User: The target is molybdenum cofactor biosynthesis protein E from Lactobacillaceae, possibly just one domain: MSLIKITDQPINTDELTKSLIHPEFGGVDIFIGNIRKFTDEIETEKIEYTTYKKMAEKEMQKLADKVLAKGMDVVMVHRVGELKLADVAVFIGVAAPHRAEAFENCQFLIDQLKETVPIWKKEYDKDKIRWGGLGE

The starting design is a 64-residue minibinder: MERRFTLVVRRKGEKKPLSRSGKTFSIDPDDEEEKREIIETFEEFAESVGFDMDKYSVTLEEVR

Predicted complex (target, then binder):
Amino acid sequence: MSLIKITDQPINTDELTKSLIHPEFGGVDIFIGNIRKFTDEIETEKIEYTTYKKMAEKEMQKLADKVLAKGMDVVMVHRVGELKLADVAVFIGVAAPHRAEAFENCQFLIDQLKETVPIWKKEYDKDKIRWGGLGE
Amino acid sequence: MERRFTLVVRRKGEKKPLSRSGKTFSIDPDDEEEKREIIETFEEFAESVGFDMDKYSVTLEEVR
């Protein structure tokens, strides 16, 4: 089972976590990416995410399909639009028979999402604007 | 059928890229609508972060 979504609404991490609990799986691993105040010494005030939703969800589903083929459940939700400090930008969850598979596949999903999914960010720092997704 | 692509920003008239999107994704090279839509979406993003689209261009380039 997979849940793949690009949303402009706050991510409900409690609901998504509960959706990964199933008698067939003894391990769940979750990655939550949130907006942090400092990147090194740069103070970030907010981030705006932009995406081409149709292609982003297609790429996310392709990643999820690789994990589904191994008999696991997957959740991948990315929020877009304007996010403020501590807002959750991404939730990735893997439910697997055992913890080692959950860890491995959750890391695979977040690493691949950052490399293949066309989501770009505009970072509003104190005194300037930066952008990412071009040569990060 | 699908191949891997990235978006590249160049100053018009120059062959050397100024920047790359850093993302690689799958597109059917014959799907002209999808290619146009991703380029347009990225052009809107690039303009929003300060690129003058009269001076810069965005292209899709295949990744080997």

What is the site like?

Reply: It combines the target's nonpolar Tyr52, Met55, Pro118, Trp120 and Trp131 with its charged Lys58, Glu59 and Lys62. The binder covers it mainly with a helix and loops. All structures and outcomes here come from computation, not experiment.

User: How does the design with F25H, E37M and F42I compare with the start in affinity?

Reply: It is predicted to fall short. Originally, binder Phe25 touches target Met55, Glu59 and Pro118, binder Glu37 hydrogen-bonds to target Tyr52, and binder Phe42 meets target Trp120 and Leu134. The variant has no reliable structure to show which substitution matters.

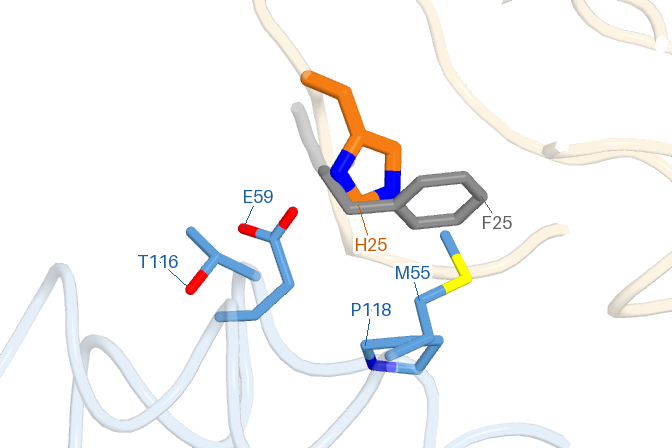
F25H, old side chain gray and new orange, with target Met55, Glu59 and Pro118 in blue. Each close-up shows one of several predicted models, with close polar atoms joined by dashes; a bond that most other predictions lack is treated as absent in the text.

User: Is K23R likely to hurt the interaction?

Reply: No, predicted binding stays about the same. This loop lysine hydrogen-bonds to the backbone of target Lys114. Arginine also reaches target Val117 and Gly133, but the extra bonds bring no evident benefit, so lysine stays.

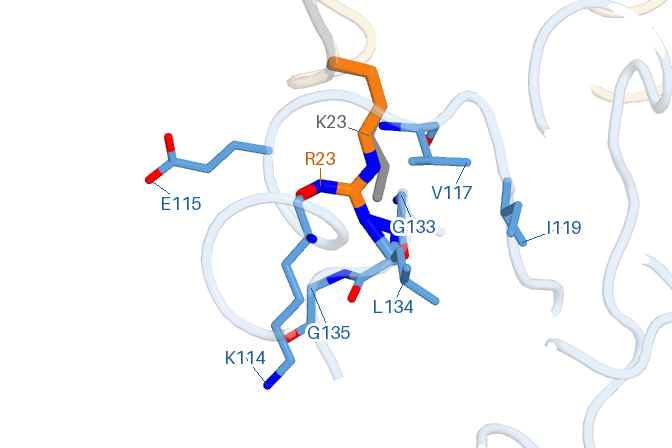
K23R with target Lys114, Val117 and Gly133.

User: Tell me whether S19K affects binding.

Reply: It seems to: predicted binding improves. Serine, on the binder's second strand, only grazes target Trp131 and Leu134. Lysine lies against both, so its longer chain probably helps. This becomes the best design so far.

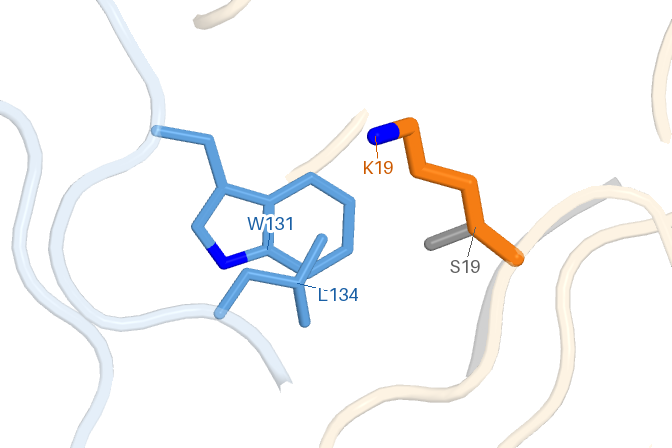
S19K with target Trp131 and Leu134.

User: Do K19R, K23E and T24N together favour or disfavour binding?

Reply: Neither, in the prediction, so none is kept. Binder Arg19 gains a hydrogen bond to the backbone of target Trp131 but leaves target Leu134. Binder Glu23 trades lysine's bonds to the target backbone for one to target Trp120, while binder Asn24 retains the backbone bond to target Glu115.

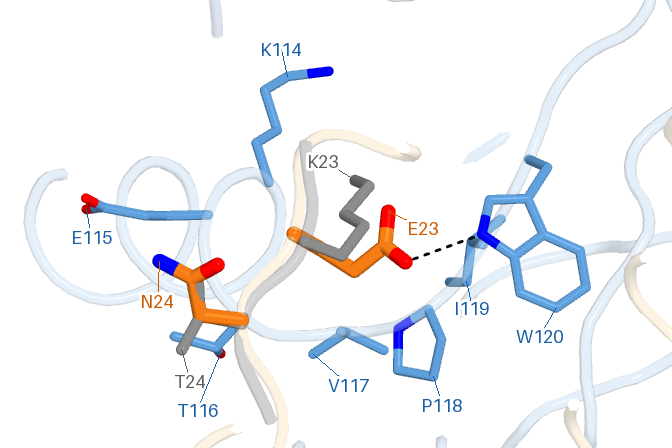
K23E and T24N with target Glu115 and Trp120.

User: How does the design with R4S, E34R and F42Y compare with the best so far?

Reply: Its predicted affinity falls far short. No dependable complex emerges, but binder Arg4 and Glu34 can no longer form their salt bridges with target Glu59 and Lys58. Tyrosine also adds a hydroxyl that may sit poorly against target Trp120 and Trp131.

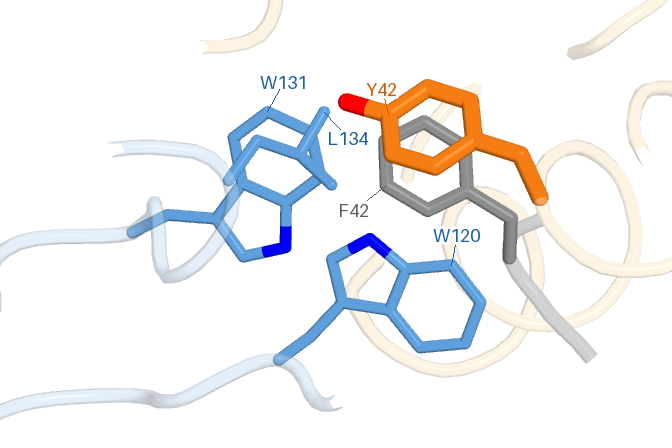
F42Y with target Trp120 and Trp131.

User: Are E2D, I38L and F51R likely to hurt?

Reply: Yes, weaker binding is expected. The binder's shorter Asp2 keeps the salt bridge to target Lys62 but loses target Lys58. Its Leu38 still meets target Tyr52, Met55 and Trp120, and its Arg51 still meets target Trp131, though perhaps with a poorer fit.

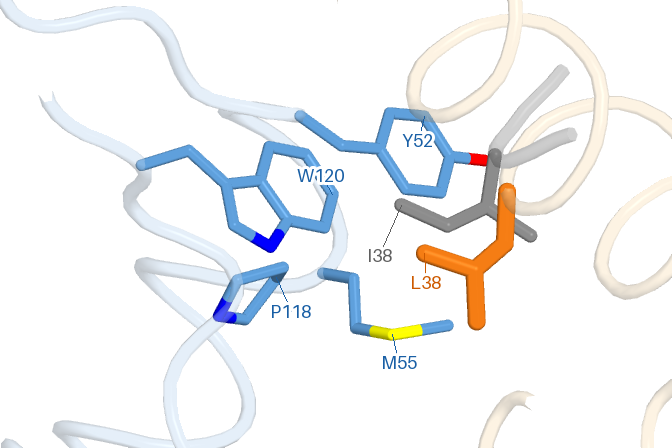
I38L with target Tyr52, Met55 and Trp120.

User: Do K19I, I38A and V49A affect binding?

Reply: They seem to: predicted binding weakens sharply, with no trustworthy pose. On the binder's helix, Ile38 covers target Tyr52, Met55 and Trp120, and Val49 covers target Lys122 and Trp131. Alanines may leave gaps there, though K19I could also contribute.

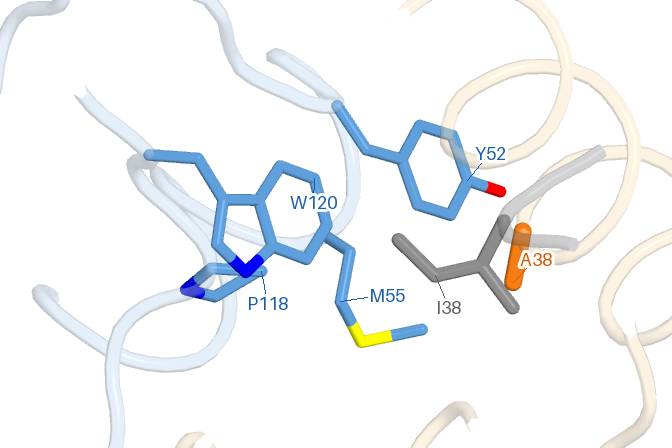
I38A with target Tyr52, Met55 and Trp120.

User: Comment on whether R4E, R20E and F42M favour or disfavour binding.

Reply: They strongly disfavour it in the model, leaving the binder's placement uncertain. Its Glu4 may repel target Glu59, arginine's former partner, and its Met42 offers the target tryptophans no ring. Binder Arg20 only brushes target Leu134 beforehand.

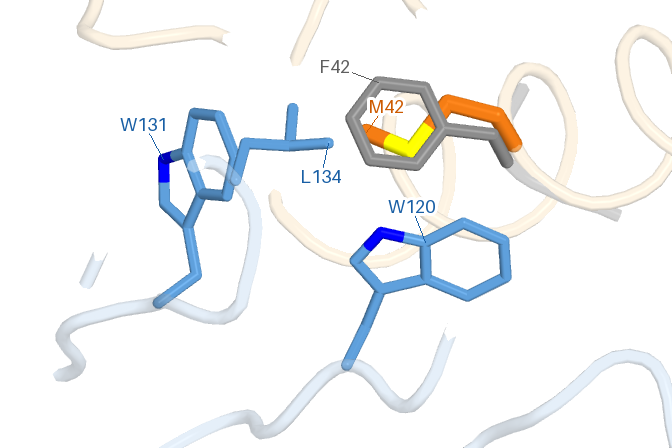
F42M with target Trp120 and Trp131.

User: How does K19R with I38Y compare with the best design so far?

Reply: It falls short in predicted affinity. Tyrosine may crowd isoleucine's place among target Tyr52, Met55 and Trp120, but no reliable structure confirms this.

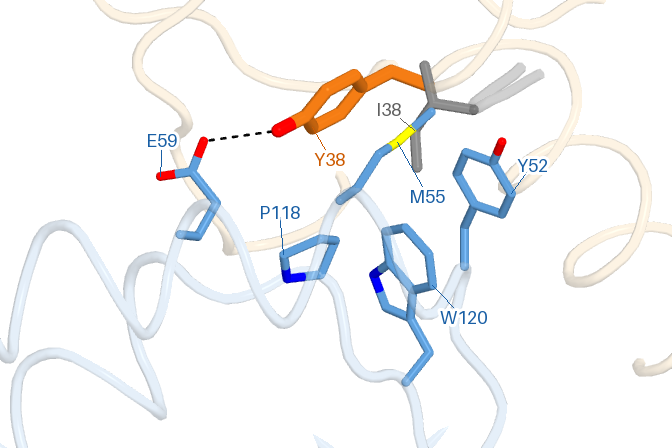
I38Y with target Tyr52, Met55 and Trp120.

User: Would E2V, L7Q and I38M hurt the interaction?

Reply: Yes, severely, according to the prediction. Valine cannot form binder Glu2's salt bridges, glutamine puts a polar group where binder Leu7 meets target Trp120, and methionine is more flexible than isoleucine. Any could matter, and the new contacts are unresolved.

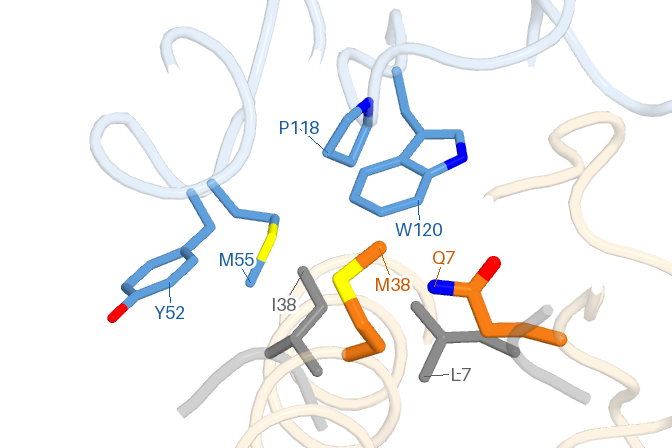
I38M and L7Q with target Tyr52, Met55 and Trp120.

User: Tell me whether E2Q, F42Y and F45Y affect binding.

Reply: Apparently so: computed binding weakens, without a clear pose. Binder Glu2 loses its charge, and both helix phenylalanines gain hydroxyls that may be costly to bury against target Trp120 and Trp131.

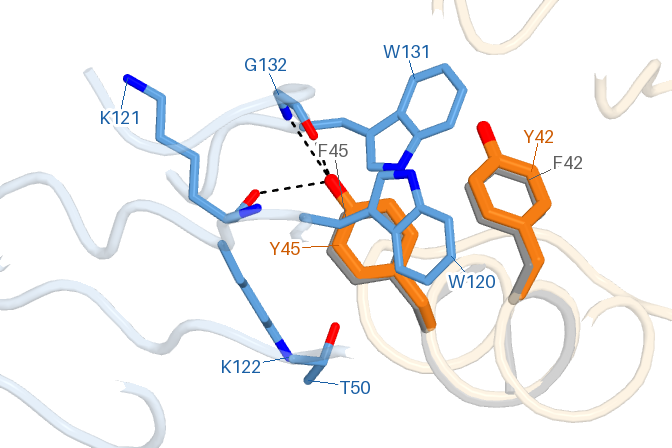
F45Y and F42Y with target Thr50, Trp120 and Trp131.

User: Does I38Y alone favour or disfavour binding?

Reply: It is predicted to disfavour it. The complex is uncertain, but in this design the larger ring probably fits less well than isoleucine against target Tyr52, Met55 and Trp120.

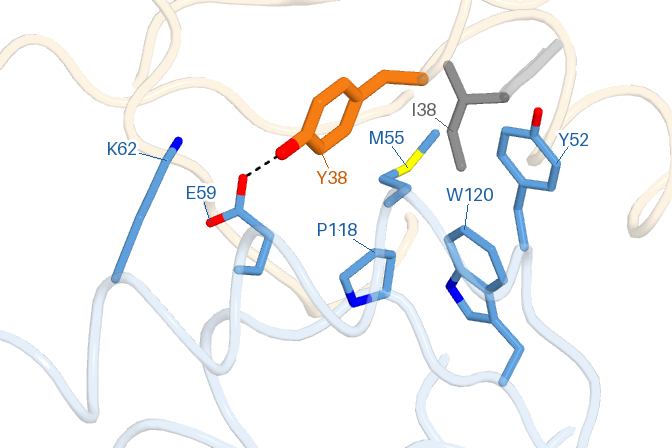
I38Y with target Tyr52, Met55, Pro118 and Trp120.

User: How does the design with K23E, I38Y and T41I compare?

Reply: It is predicted to outperform the best design so far, and all three carry forward. Binder Tyr38 touches target Pro118 instead of Trp120, keeping Tyr52 and Met55. Binder Ile41 reaches target Trp120 as well as Tyr52, and binder Glu23 hydrogen-bonds to that tryptophan. Since I38Y alone does worse, its companions may compensate by engaging target Trp120.

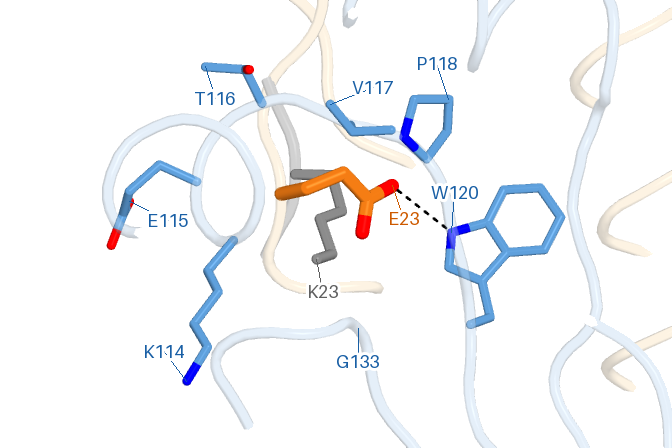
K23E with target Thr116, Val117, Pro118 and Trp120.

User: Are T24N, F25P and E40A likely to hurt?

Reply: No, they are expected to help, and all are kept. Binder Pro25 touches target Met55 as well as Glu59, whereas phenylalanine by now reaches only Glu59. Binder Asn24 keeps the backbone bond to target Glu115, and position 40 makes no lasting contact either way. Proline may stiffen the loop usefully, since binder Ser26 gains a backbone bond to target Lys62 and binder Ile27 meets target Met55.

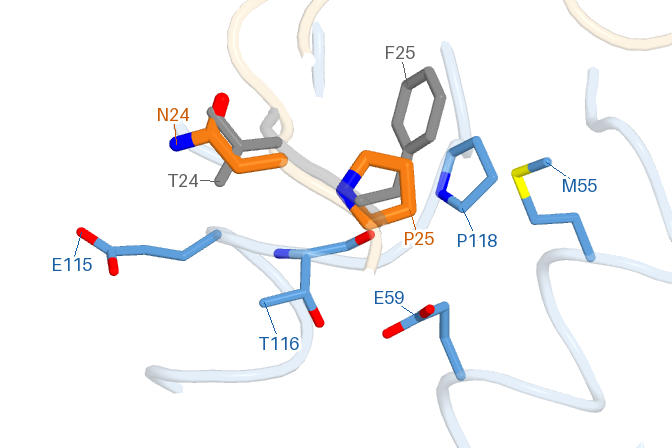
F25P and T24N with target Met55, Glu59 and Glu115.

User: Do R20K and F45T affect binding?

Reply: They seem to: modelled binding weakens greatly, and no convincing complex forms. Binder Arg20 has no stable target contact, whereas binder Phe45 spans target Thr50, Trp120, Lys121 and Trp131. Losing that ring is the likelier cause.

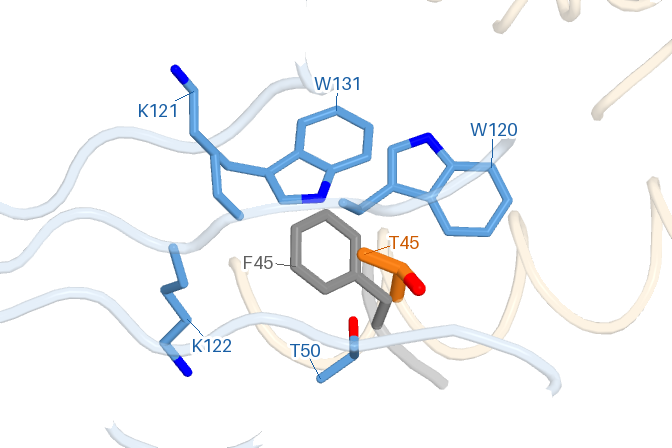
F45T with target Thr50, Trp120, Lys121 and Trp131.

User: Do F5Y and K19R favour or disfavour binding?

Reply: They favour it in the prediction, giving a new best design so far. Like lysine, binder Arg19 rests on target Trp131, but it adds a hydrogen bond to that residue's backbone and a salt bridge to target Glu136. These plausibly explain the gain, although F5Y, without steady target contact, could act through the fold.

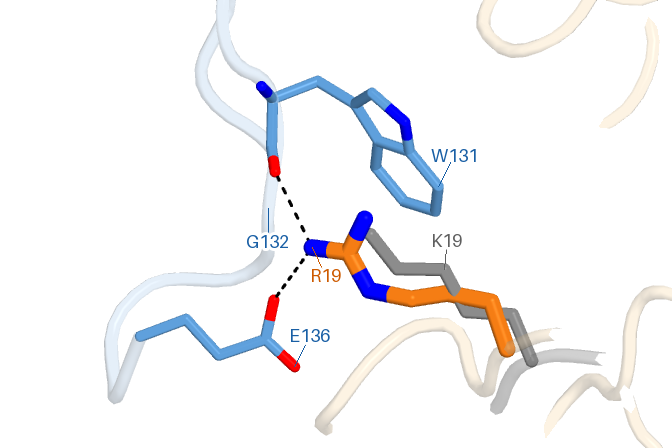
K19R with target Trp131 and Glu136.

User: How does N24T with P25F compare with that design?

Reply: It falls far short in predicted affinity. The backbone bond to target Glu115 survives, but binder positions 25 and 27 lose target Met55, and binder Ser26 loses its backbone bond to target Lys62. With binder Ala40 unchanged, this reversal shows that the loop pair matters, without separating the two.

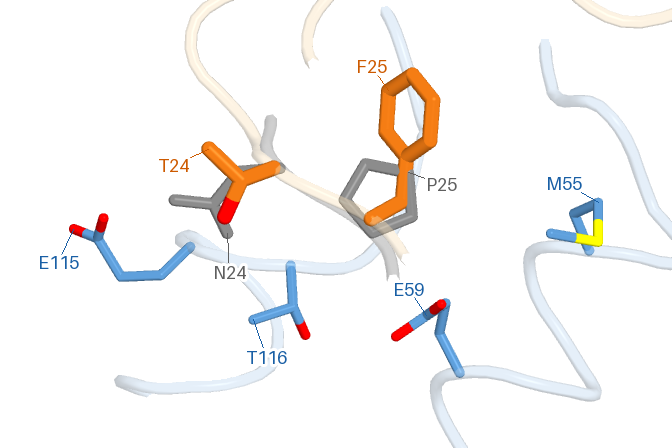
P25F and N24T with target Met55, Glu59 and Glu115.

User: Are N24Q and F45L likely to hurt?

Reply: Yes, a large loss is predicted, with no credible pose. Binder Asn24 bonds through its backbone, as glutamine also could, so the likelier problem is leucine covering target Trp120 and Trp131 less well than phenylalanine.

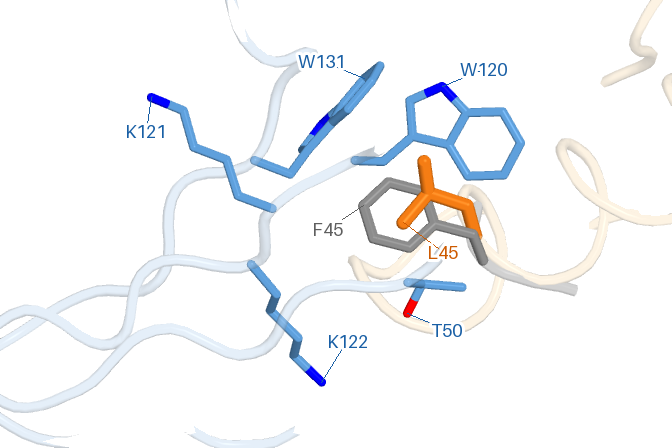
F45L laid onto the earlier design's pose, with target Trp120 and Trp131.

User: Which design is best overall?

Reply: The one carrying F5Y, S19R, K23E, T24N, F25P, I38Y, E40A and T41I, predicted to bind far better than the start: MERRYTLVVRRKGEKKPLRRSGENPSIDPDDEEEKREYIAIFEEFAESVGFDMDKYSVTLEEVR

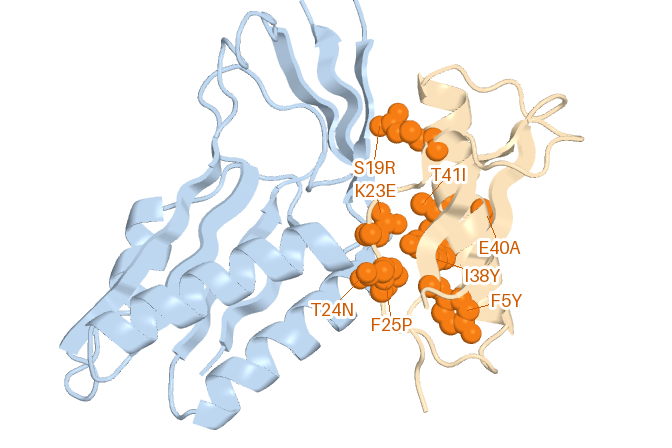
The final complex, target pale blue and binder pale orange, with side chains that differ from the start as orange spheres.

User: What does this target want from a binder?

Reply: The predictions favour a hydrophobic helix face, with binder Phe42 and Phe45 over target Trp120 and Trp131, and binder Val49 and Phe51 also against Trp131. Binder Tyr38 suits the patch around target Tyr52 and Met55 when accompanied by binder Ile41 and Glu23.

Around that core, they favour a long, positive side chain at binder position 19 and the binder's Asn24 and Pro25 pair in the loop. Binder Arg4, Glu34 and Glu37 complement the charges of target Glu59, Lys58 and Lys54.

They argue against introducing Tyr38 alone, reversing the charge at binder position 4 or 34, or replacing either helix phenylalanine, even with tyrosine. The last two cautions rest on designs with several substitutions, so the individual costs remain uncertain.